Substitutions in a nanobody designed against a DUF4258 domain-containing protein

The target was a DUF4258 domain-containing protein from Candidatus Woesearchaeota archaeon.

Target sequence: MNEIHFEVTSKLDKRVYVTKSRWELIIKTKHLEMEGKEKEVKGTLTNPDEIRQSVSDDSVYLYYKNYGRLLVSVVVKHKNGDGFIITAYYTDRIKEGKQFYKAK

Starting nanobody, numbered sequentially rather than by an antibody scheme: QVQLQESGGGLVQAGGSLRLSCATSTHISSLYAVAWFRQAPGKEREFVAVLLGKTGNTDYANSVKNRFTISRDNAKNTVYLQMNSLKPEDTAVYYCAALDKMKSWFNEGNYANWGQGTQVTVSS

This is the structural model for those sequences.
């Protein structure tokens, strides 16, 4: 069983977590820029500017928060009560999908 | 299937206050969301406010922000809508509705469980 690296209650009122092994995969292989960015990922989950639901997998949600020049995107699979982080990255654009929530 | 019943509607002068109640047949914390919608004559039903069942987090339509407050009494299985500084444009039938699973809470089409509505009339 992988240990939990961190967890938060997201804007959608769901527990969202990431394991140590998944976080290592993200920061060492997929998106190196996310090393040390746990605070921004947590903030994106708790106070997103927009959440989109994937059109290809309706259990997948993309949380976005603007941090000035770039957005943070946190991709979460929500099932049964908990969500787990698939990946996280900086981006300059919001991906396609169905708008689920947008802050004013 | 959760059952919902609104009460507390009535006639009130502009600038006045009303508190609506939504009694639910189950604990609020077992629902994903309880929301208020309203429908004025000749208009589509619109989102007013939501309370999320687990944390009690809330959200509001811009038109009611800072005037309306959604809250709950878990012991009574009841959600409230405190409406202050009422305006004639707040005149509508107010409905409470519940979600038992995660869906976009401001989209009325996602709600399967609705109360029967309570009339609020704000006179000028």
């Amino acid at each position: 069983m992988n240990e939990i690296h961190f967890e938060v209650t997201s804007k959608l009122d769901k527990r969202v977590y990431v394991t140590k092994s998944r976080w290592e995969l993200i920061i060492k292989t997929k998106h190196l820029e996310m090393e040390g960015k746990e605070k921004e990922v947590k903030g994106t989950l708790t106070n997103p500017d927009e959440i989109r639901q994937s059109v290809s997998d309706d259990s997948v949600y993309l949380y976005y928060k603007n941090y000035g020049r770039l957005l943070v995107s946190v991709v979460v699979k929500h099932k049964n009560g908990d969500g787990f982080i698939i990946t996280a990255y900086y981006t300059d654009r919001i991906k396609e999908g169905k708008q689920f929530y947008k802050a004013k | 299937q959760v059952q919902l019943q609104e009460s507390g509607g009535g006639l009130v002068q502009a600038g006045g206050s009303l508190r609506l109640s939504c009694a639910t047949s189950t604990h609020i914390s077992s629902l994903y969301a309880v929301a208020w919608f309203r429908q004025a004559p000749g208009k589509e039903r619109e989102f007013v406010a939501v309370l999320l069942g687990k944390t009690g987090n809330t959200d509001y339509a811009n038109s009611v922000k800072n005037r309306f407050t959604i809250s709950r009494d878990n012991a009574k299985n009841t959600v409230y809508l405190q409406m202050n500084s009422l305006k004639p444009e707040d005149t509508a039938v107010y409905y409470c509705a519940a979600l038992d699973k995660m869906k976009s809470w401001f989209n009325e089409g996602n709600y399967a469980n609705w109360g029967q509505g309570t009339q609020v009339t704000v006179s000028s």

All structures were generated by a model, and all effects on binding were predicted from them rather than measured.

Variant 1. The binder substitutions p.Lys54Asn/p.Met102Trp, in CDR2 and CDR3, made predicted binding much weaker than in the starting design, which remained the baseline. The backbone of binder Lys54 had hydrogen-bonded to target Asp13, while binder Met102 had nestled among target Leu12, Lys14, Tyr61 and His78. The variant could not be placed reliably on the target. A rigid indole may have been too bulky for a site that suited flexible methionine, but the two substitutions were not tested separately.

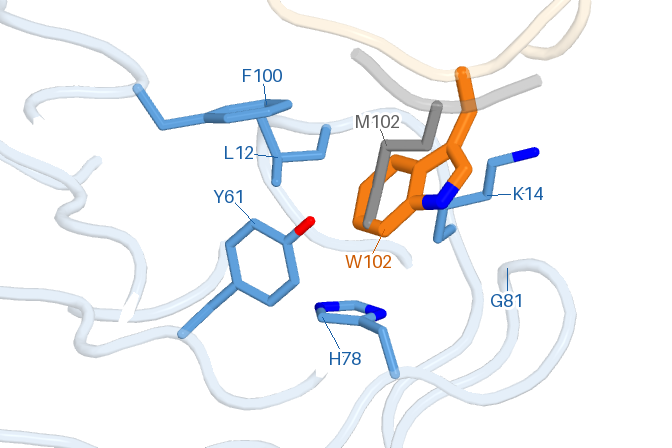
The p.Met102Trp substitution, with the old side chain in gray, the new one in orange, and target residues including Leu12, Lys14, Tyr61 and His78 in blue. Each close-up shows one of several predicted models, with close polar atoms joined by dashes; a bond that most other predictions lack is treated as absent in the text.

Variant 2. With p.Leu52Tyr in CDR2, the nanobody was predicted to bind more weakly. Binder Leu52 had rested against target Asp13, and no dependable pose emerged to show what tyrosine did instead. The larger ring may have been hard to accommodate in this particular sequence, and the baseline kept its leucine.

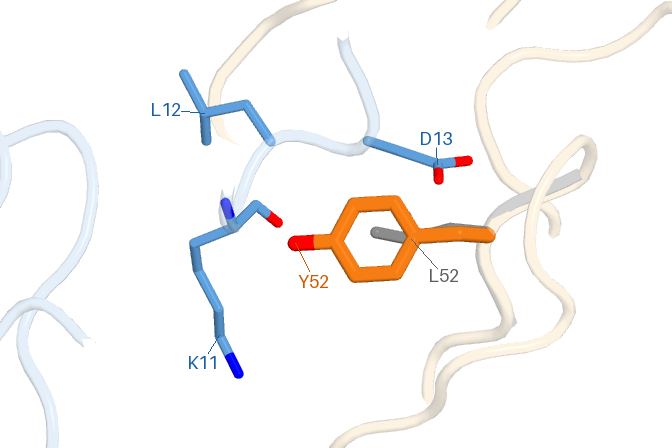
The p.Leu52Tyr substitution overlaid on the baseline pose, beside target Lys11, Leu12 and Asp13.

Variant 3. The CDR2 substitution p.Thr55Ser left predicted binding about the same and was not adopted. Binder Thr55 had hydrogen-bonded to target Asp13 through both backbone and side chain, and had also packed against it. Serine kept the hydrogen bonds and lost the packing. Since serine is threonine without a methyl group, that methyl seemed to contribute little.

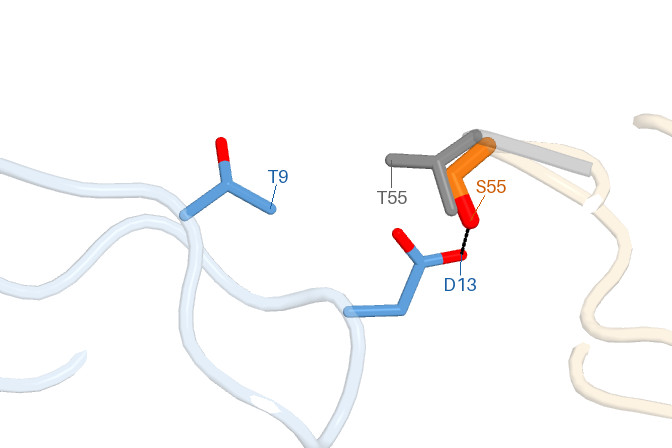
The p.Thr55Ser substitution with target Thr9 and Asp13.

Variant 4. In CDR3, p.Phe106Gln gave a better predicted binder. Binder Phe106 had lain against target Phe100 and Tyr101. Glutamine gave up the Phe100 contact, stayed against Tyr101 and added a hydrogen bond to the backbone of target Lys102. Binder framework residue Asn62 also gained a hydrogen bond to the backbone of target Lys104. An amide can pair with backbone groups as a phenyl ring cannot, which plausibly outweighed the lost packing. This variant became the baseline.

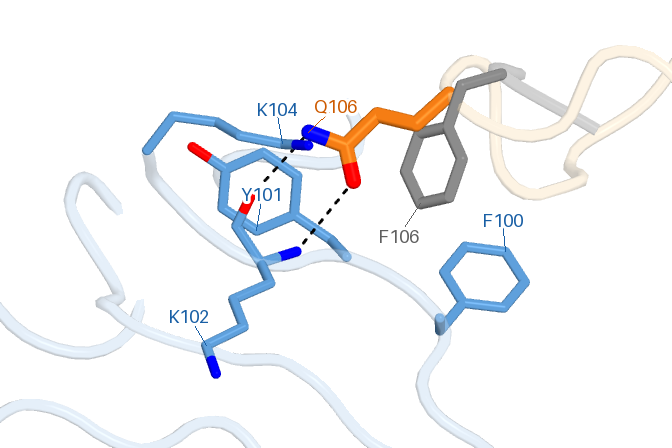
The p.Phe106Gln substitution with target Phe100, Tyr101, Lys102 and Lys104.

Variant 5. Combining p.Tyr32Gly/p.Ser104Leu, in CDR1 and CDR3, produced a large predicted loss. Binder Tyr32 had packed against target Leu12 and hydrogen-bonded to its backbone, and binder Ser104 had done the same with target Phe100. Glycine removed the ring and its hydroxyl, while leucine replaced a small polar group with hydrocarbon. Either could have been responsible, and the modelled complex was too uncertain to distinguish them.

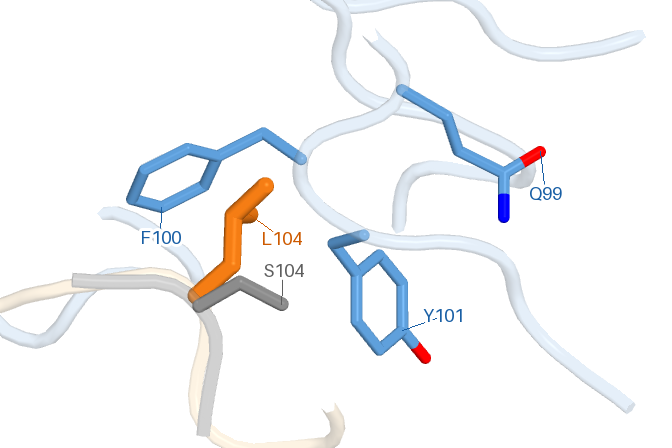
The p.Ser104Leu substitution overlaid on the baseline pose, near target Gln99, Phe100 and Tyr101.

Variant 6. The CDR2 pair p.Leu52Ile/p.Asn57His was expected to give a much weaker binder. Binder Ile52 only grazed target Lys11, Leu12 and Asp13, losing leucine's packing against Asp13. Binder Asn57 had made little contact, whereas histidine hydrogen-bonded to the backbone of target Ser10 and leaned on target Lys11. Binder Asp59 also gained packing against target Tyr101. New contacts thus did not guarantee a predicted gain. Isoleucine's branching near the backbone may have fitted poorly, although its effect was not isolated.

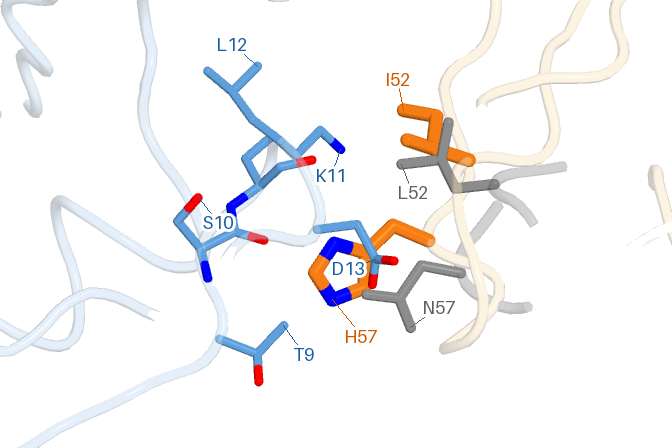
The p.Leu52Ile/p.Asn57His substitutions with target residues Thr9 through Asp13.

Variant 7. Tried on the baseline carrying Gln106, p.Thr55Ser again made no appreciable difference to predicted binding. Binder Ser55 preserved the backbone and side-chain hydrogen bonds to target Asp13 without threonine's packing. This supported the inference that the methyl was dispensable, though the baseline kept Thr55.

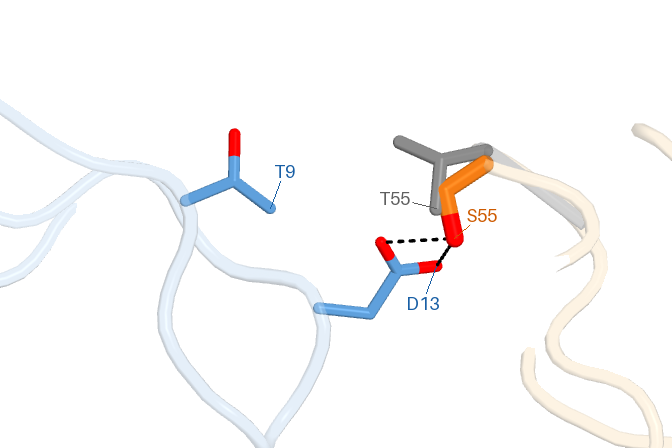
The p.Thr55Ser substitution beside target Thr9 and Asp13.

Variant 8. With p.Leu52Ala, the nanobody was a poorer predicted binder. Alanine still touched target Asp13, as leucine had, but the backbones of binder Lys54 and Thr55 lost their hydrogen bonds to that residue. The bulk of leucine may therefore have helped to position the neighbouring stretch of CDR2.

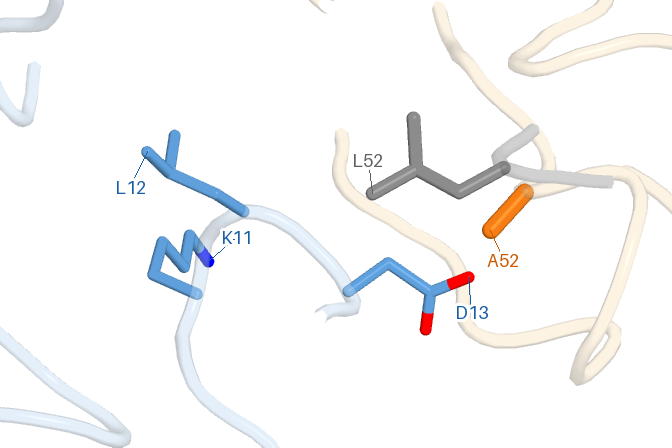
The p.Leu52Ala substitution with target Lys11, Leu12 and Asp13.

Variant 9. The CDR1 substitution p.Tyr32Arg made predicted binding far weaker. No trustworthy pose showed whether arginine retained tyrosine's packing and backbone hydrogen bond at target Leu12. Arginine can donate hydrogen bonds, but it lacks the aromatic ring and would bring a positive charge near target Lys14. Either feature might have contributed to the loss.

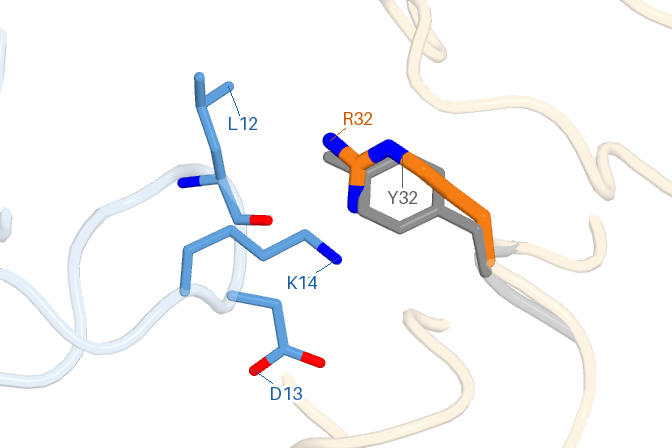
The p.Tyr32Arg substitution overlaid on the baseline pose, near target Leu12, Asp13 and Lys14.

Variant 10. The nanobody carrying p.Met102Asn in CDR3 was predicted to bind much more weakly. Methionine had fitted among target Leu12, Lys14, Tyr61 and His78, and the variant had no reliable binding arrangement. Asparagine is shorter and more polar, so it probably could not fill that space and was costly to bury. This single substitution pointed to binder Met102 as an anchor.

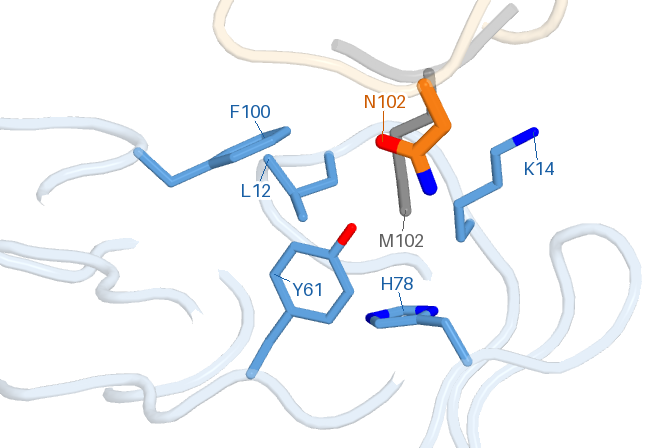
The p.Met102Asn substitution overlaid on the baseline pose, among target Leu12, Lys14, Tyr61, His78 and Phe100.

Variant 11. Together, p.Thr58Val/p.Ser104Thr, in CDR2 and CDR3, gave a much poorer predicted binder. Binder position 58 only brushed target Lys11 before and after. Binder Thr104, like serine, packed against target Phe100 and hydrogen-bonded to its backbone. The contacts did not explain why these seemingly mild substitutions cost so much.

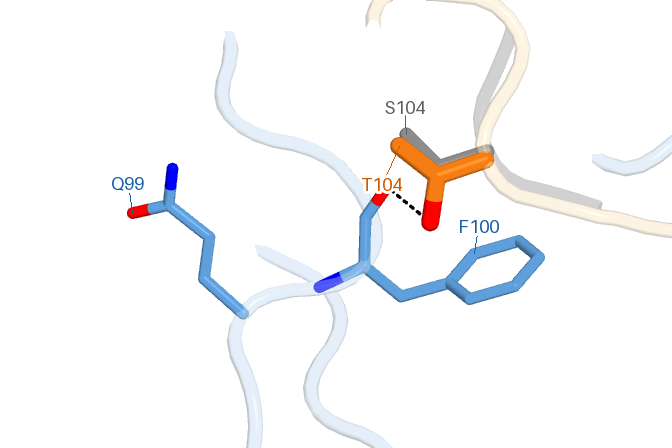
The p.Ser104Thr substitution with target Gln99 and Phe100.

Variant 12. In CDR1, p.Tyr32Leu led to a large predicted loss. Tyrosine had offered target Leu12 both a flat packing surface and a hydroxyl that reached its backbone. Leucine's contacts could not be assigned with confidence, but its side chain is shorter and cannot form hydrogen bonds. Hydrophobicity alone therefore seemed insufficient at binder position 32.

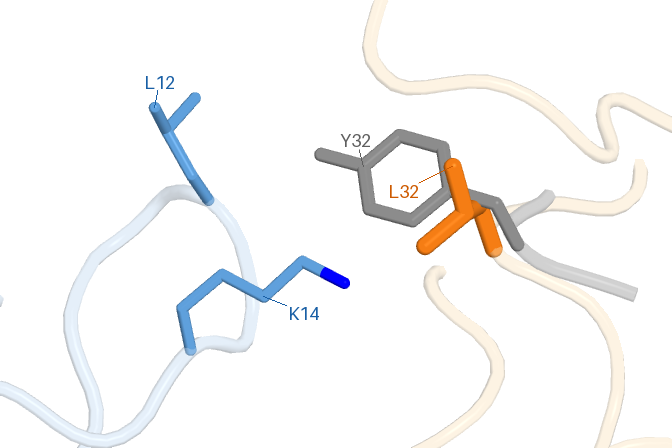
The p.Tyr32Leu substitution with target Leu12 and Lys14.

Variant 13. With p.Thr55Val/p.Asp59Trp in CDR2, the design was expected to be a far weaker binder. In the baseline, binder Thr55 hydrogen-bonded to target Asp13, while binder Asp59 formed a salt bridge with target Lys11 and a hydrogen bond with target Tyr101. Valine removed the hydroxyl, and tryptophan replaced the negative charge with a bulky ring. Losing either polar group could have mattered, but the variant yielded no convincing pose to examine.

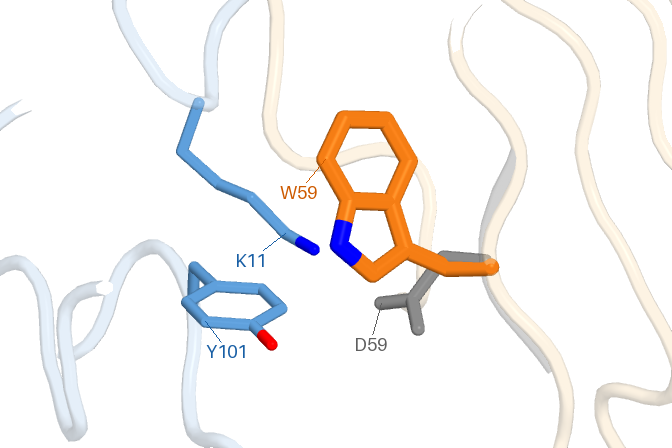
The p.Asp59Trp substitution overlaid on the baseline pose, beside target Lys11 and Tyr101.

Variant 14. The substitutions p.Tyr32Glu/p.Asp59Glu, in CDR1 and CDR2, weakened predicted binding greatly. Binder Glu32 traded tyrosine's contacts with target Leu12 for a salt bridge to target Lys14. Binder Glu59 kept the salt bridge to target Lys11 and packed against it, but lost the hydrogen bond to target Tyr101. Farther away, binder Asn62 lost its hydrogen bond to target Lys104, and binder Gln106 lost its contacts with target Tyr101 and Lys102. Pairing charges apparently did not compensate for this wider disruption.

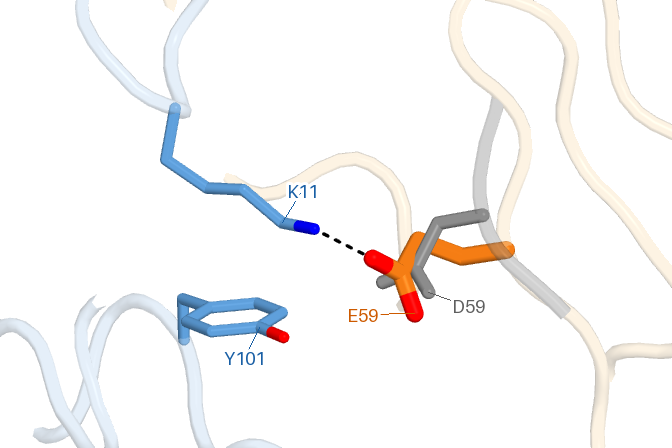
The p.Asp59Glu substitution with target Lys11 and Tyr101.

Variant 15. With p.Leu52Tyr/p.Thr55Ser in CDR2, the nanobody was predicted to bind more tightly and became the baseline. Binder Tyr52 kept leucine's packing against target Asp13, extended it to Leu12 and hydrogen-bonded to the backbone of target Lys11. Binder Ser55 retained only the side-chain hydrogen bond to target Asp13, and binder Asn57 gained one to the same residue. Binder Lys54 lost its backbone bond to that aspartate, and binder Trp105 its packing against target Lys11. Serine alone had been neutral in variant 7, suggesting that tyrosine helped in this setting, despite its predicted loss in variant 2. Whether it depended on binder Ser55, Gln106 or both was unresolved.

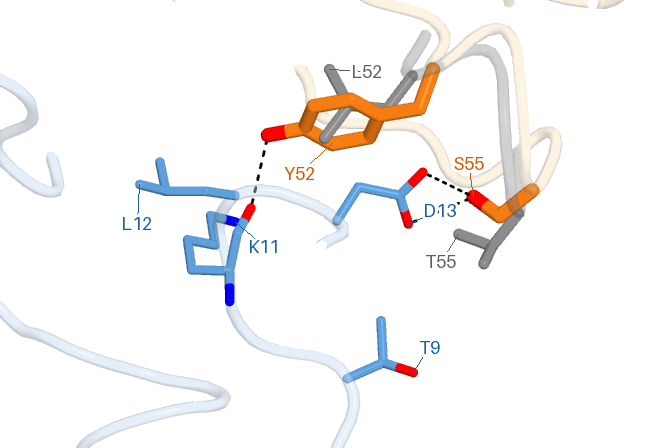
The p.Leu52Tyr/p.Thr55Ser substitutions with target Thr9, Lys11, Leu12 and Asp13.

Variant 16. The adjacent CDR2 substitutions p.Lys54Pro/p.Ser55Asn brought a large predicted loss. Binder position 54 stayed at the fringe of target Asp13, while binder Asn55 kept a side-chain hydrogen bond to that residue and added a backbone bond and packing. However, the nanobody shifted on the target. Binder Tyr32 lost its packing against target Leu12, and binder Asp59 its salt bridge with target Lys11. Proline's restricted backbone or asparagine's greater size may have reshaped the loop at the expense of these contacts.

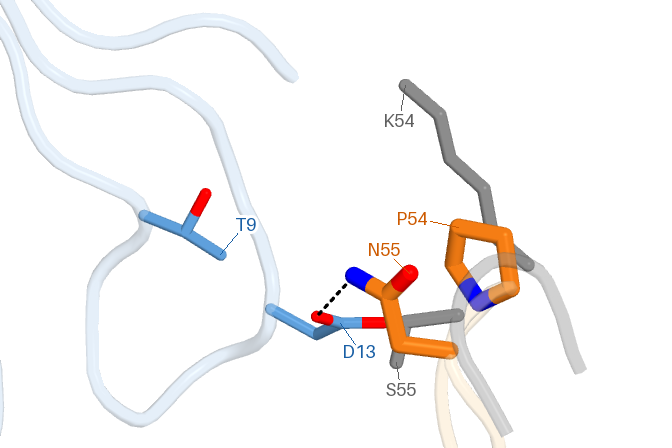
The p.Lys54Pro/p.Ser55Asn substitutions with target Thr9 and Asp13.

Variant 17. Pairing p.Tyr52Trp/p.Ser104Ile, in CDR2 and CDR3, gave a far poorer predicted binder. Binder Trp52 still lay against target Asp13 but lacked tyrosine's contacts with Leu12 and the Lys11 backbone. Binder Ile104 packed against target Phe100 and Tyr101 without serine's hydrogen bond. Although binder Trp105 regained contact with target Lys11, binder Gln106 lost its hold on target Tyr101 and Lys102. Added bulk seemed a poor replacement for hydrogen bonds to the target backbone, though neither substitution could be blamed individually.

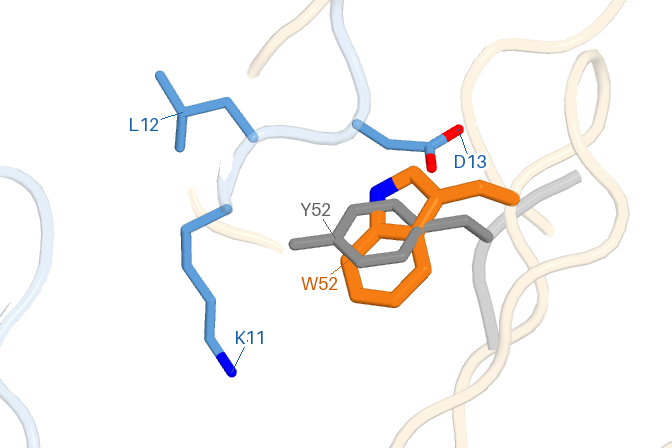
The p.Tyr52Trp substitution with target Lys11, Leu12 and Asp13.

Variant 18. After p.Tyr52Glu in CDR2, predicted binding was much weaker. Tyrosine had covered target Leu12 and Asp13 and reached the backbone of target Lys11, whereas the glutamate variant could not be positioned with any certainty. Losing the ring and placing a negative charge near target Asp13 were both plausible causes.

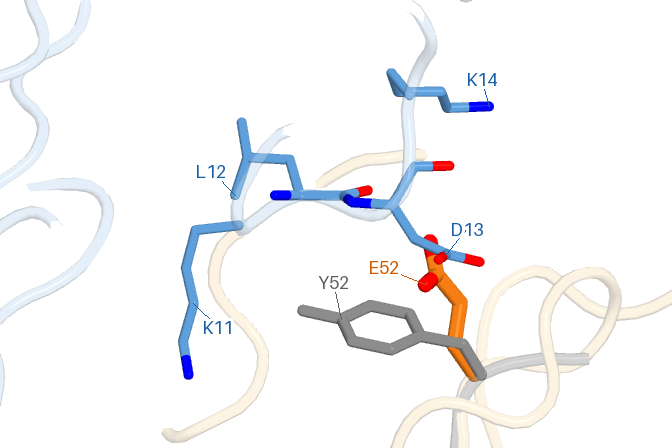
The p.Tyr52Glu substitution overlaid on the baseline pose, beside target Lys11, Leu12, Asp13 and Lys14.

The best design overall was variant 15, which carried p.Leu52Tyr/p.Thr55Ser/p.Phe106Gln relative to the start. It was predicted to bind much more tightly than the starting nanobody, with moderate confidence in the modelled interface.

Final sequence: QVQLQESGGGLVQAGGSLRLSCATSTHISSLYAVAWFRQAPGKEREFVAVLYGKSGNTDYANSVKNRFTISRDNAKNTVYLQMNSLKPEDTAVYYCAALDKMKSWQNEGNYANWGQGTQVTVSS

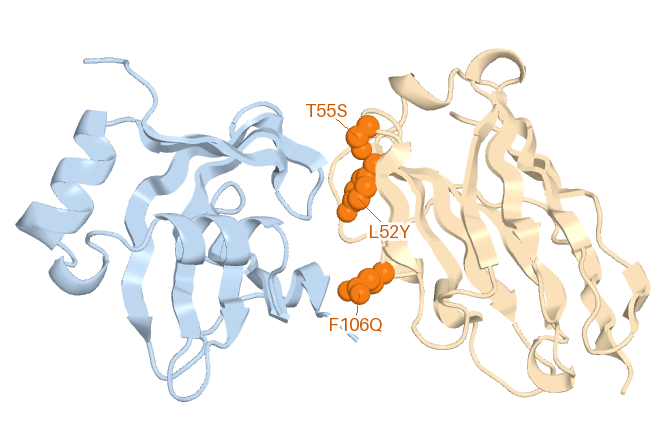
The whole final complex, with the target in pale blue, the binder in pale orange and the side chains that differ from the start as orange spheres.

For this target, the predictions favored a binder that combined close packing with hydrogen bonds to the target backbone, along Lys11 to Lys14 and Phe100 to Lys104. Single substitutions gave the clearest support to binder Tyr32, with its ring and hydroxyl at target Leu12, and to binder Met102, whose flexible nonpolar chain fitted among target Leu12, Lys14, Tyr61 and His78. At binder position 106, a glutamine that reached the target backbone was preferred to phenylalanine.

In CDR2, the predictions favored tyrosine at position 52 when binder Ser55 and Gln106 accompanied it, and a small hydroxyl-bearing residue at position 55 facing target Asp13. They also supported keeping binder Asp59 opposite target Lys11 and binder Ser104 against target Phe100, although those positions were changed only in pairs.

The choices to avoid, according to the predictions, were arginine or leucine at binder position 32, a short polar residue such as asparagine at 102, and alanine or glutamate at 52. Paired substitutions gave less certain warnings against isoleucine at 52, tryptophan at 52, 59 or 102, proline at 54 and larger side chains at 104. Extra local contacts did not by themselves improve predicted binding, especially when binder Tyr32 or Gln106 lost its grip on the target.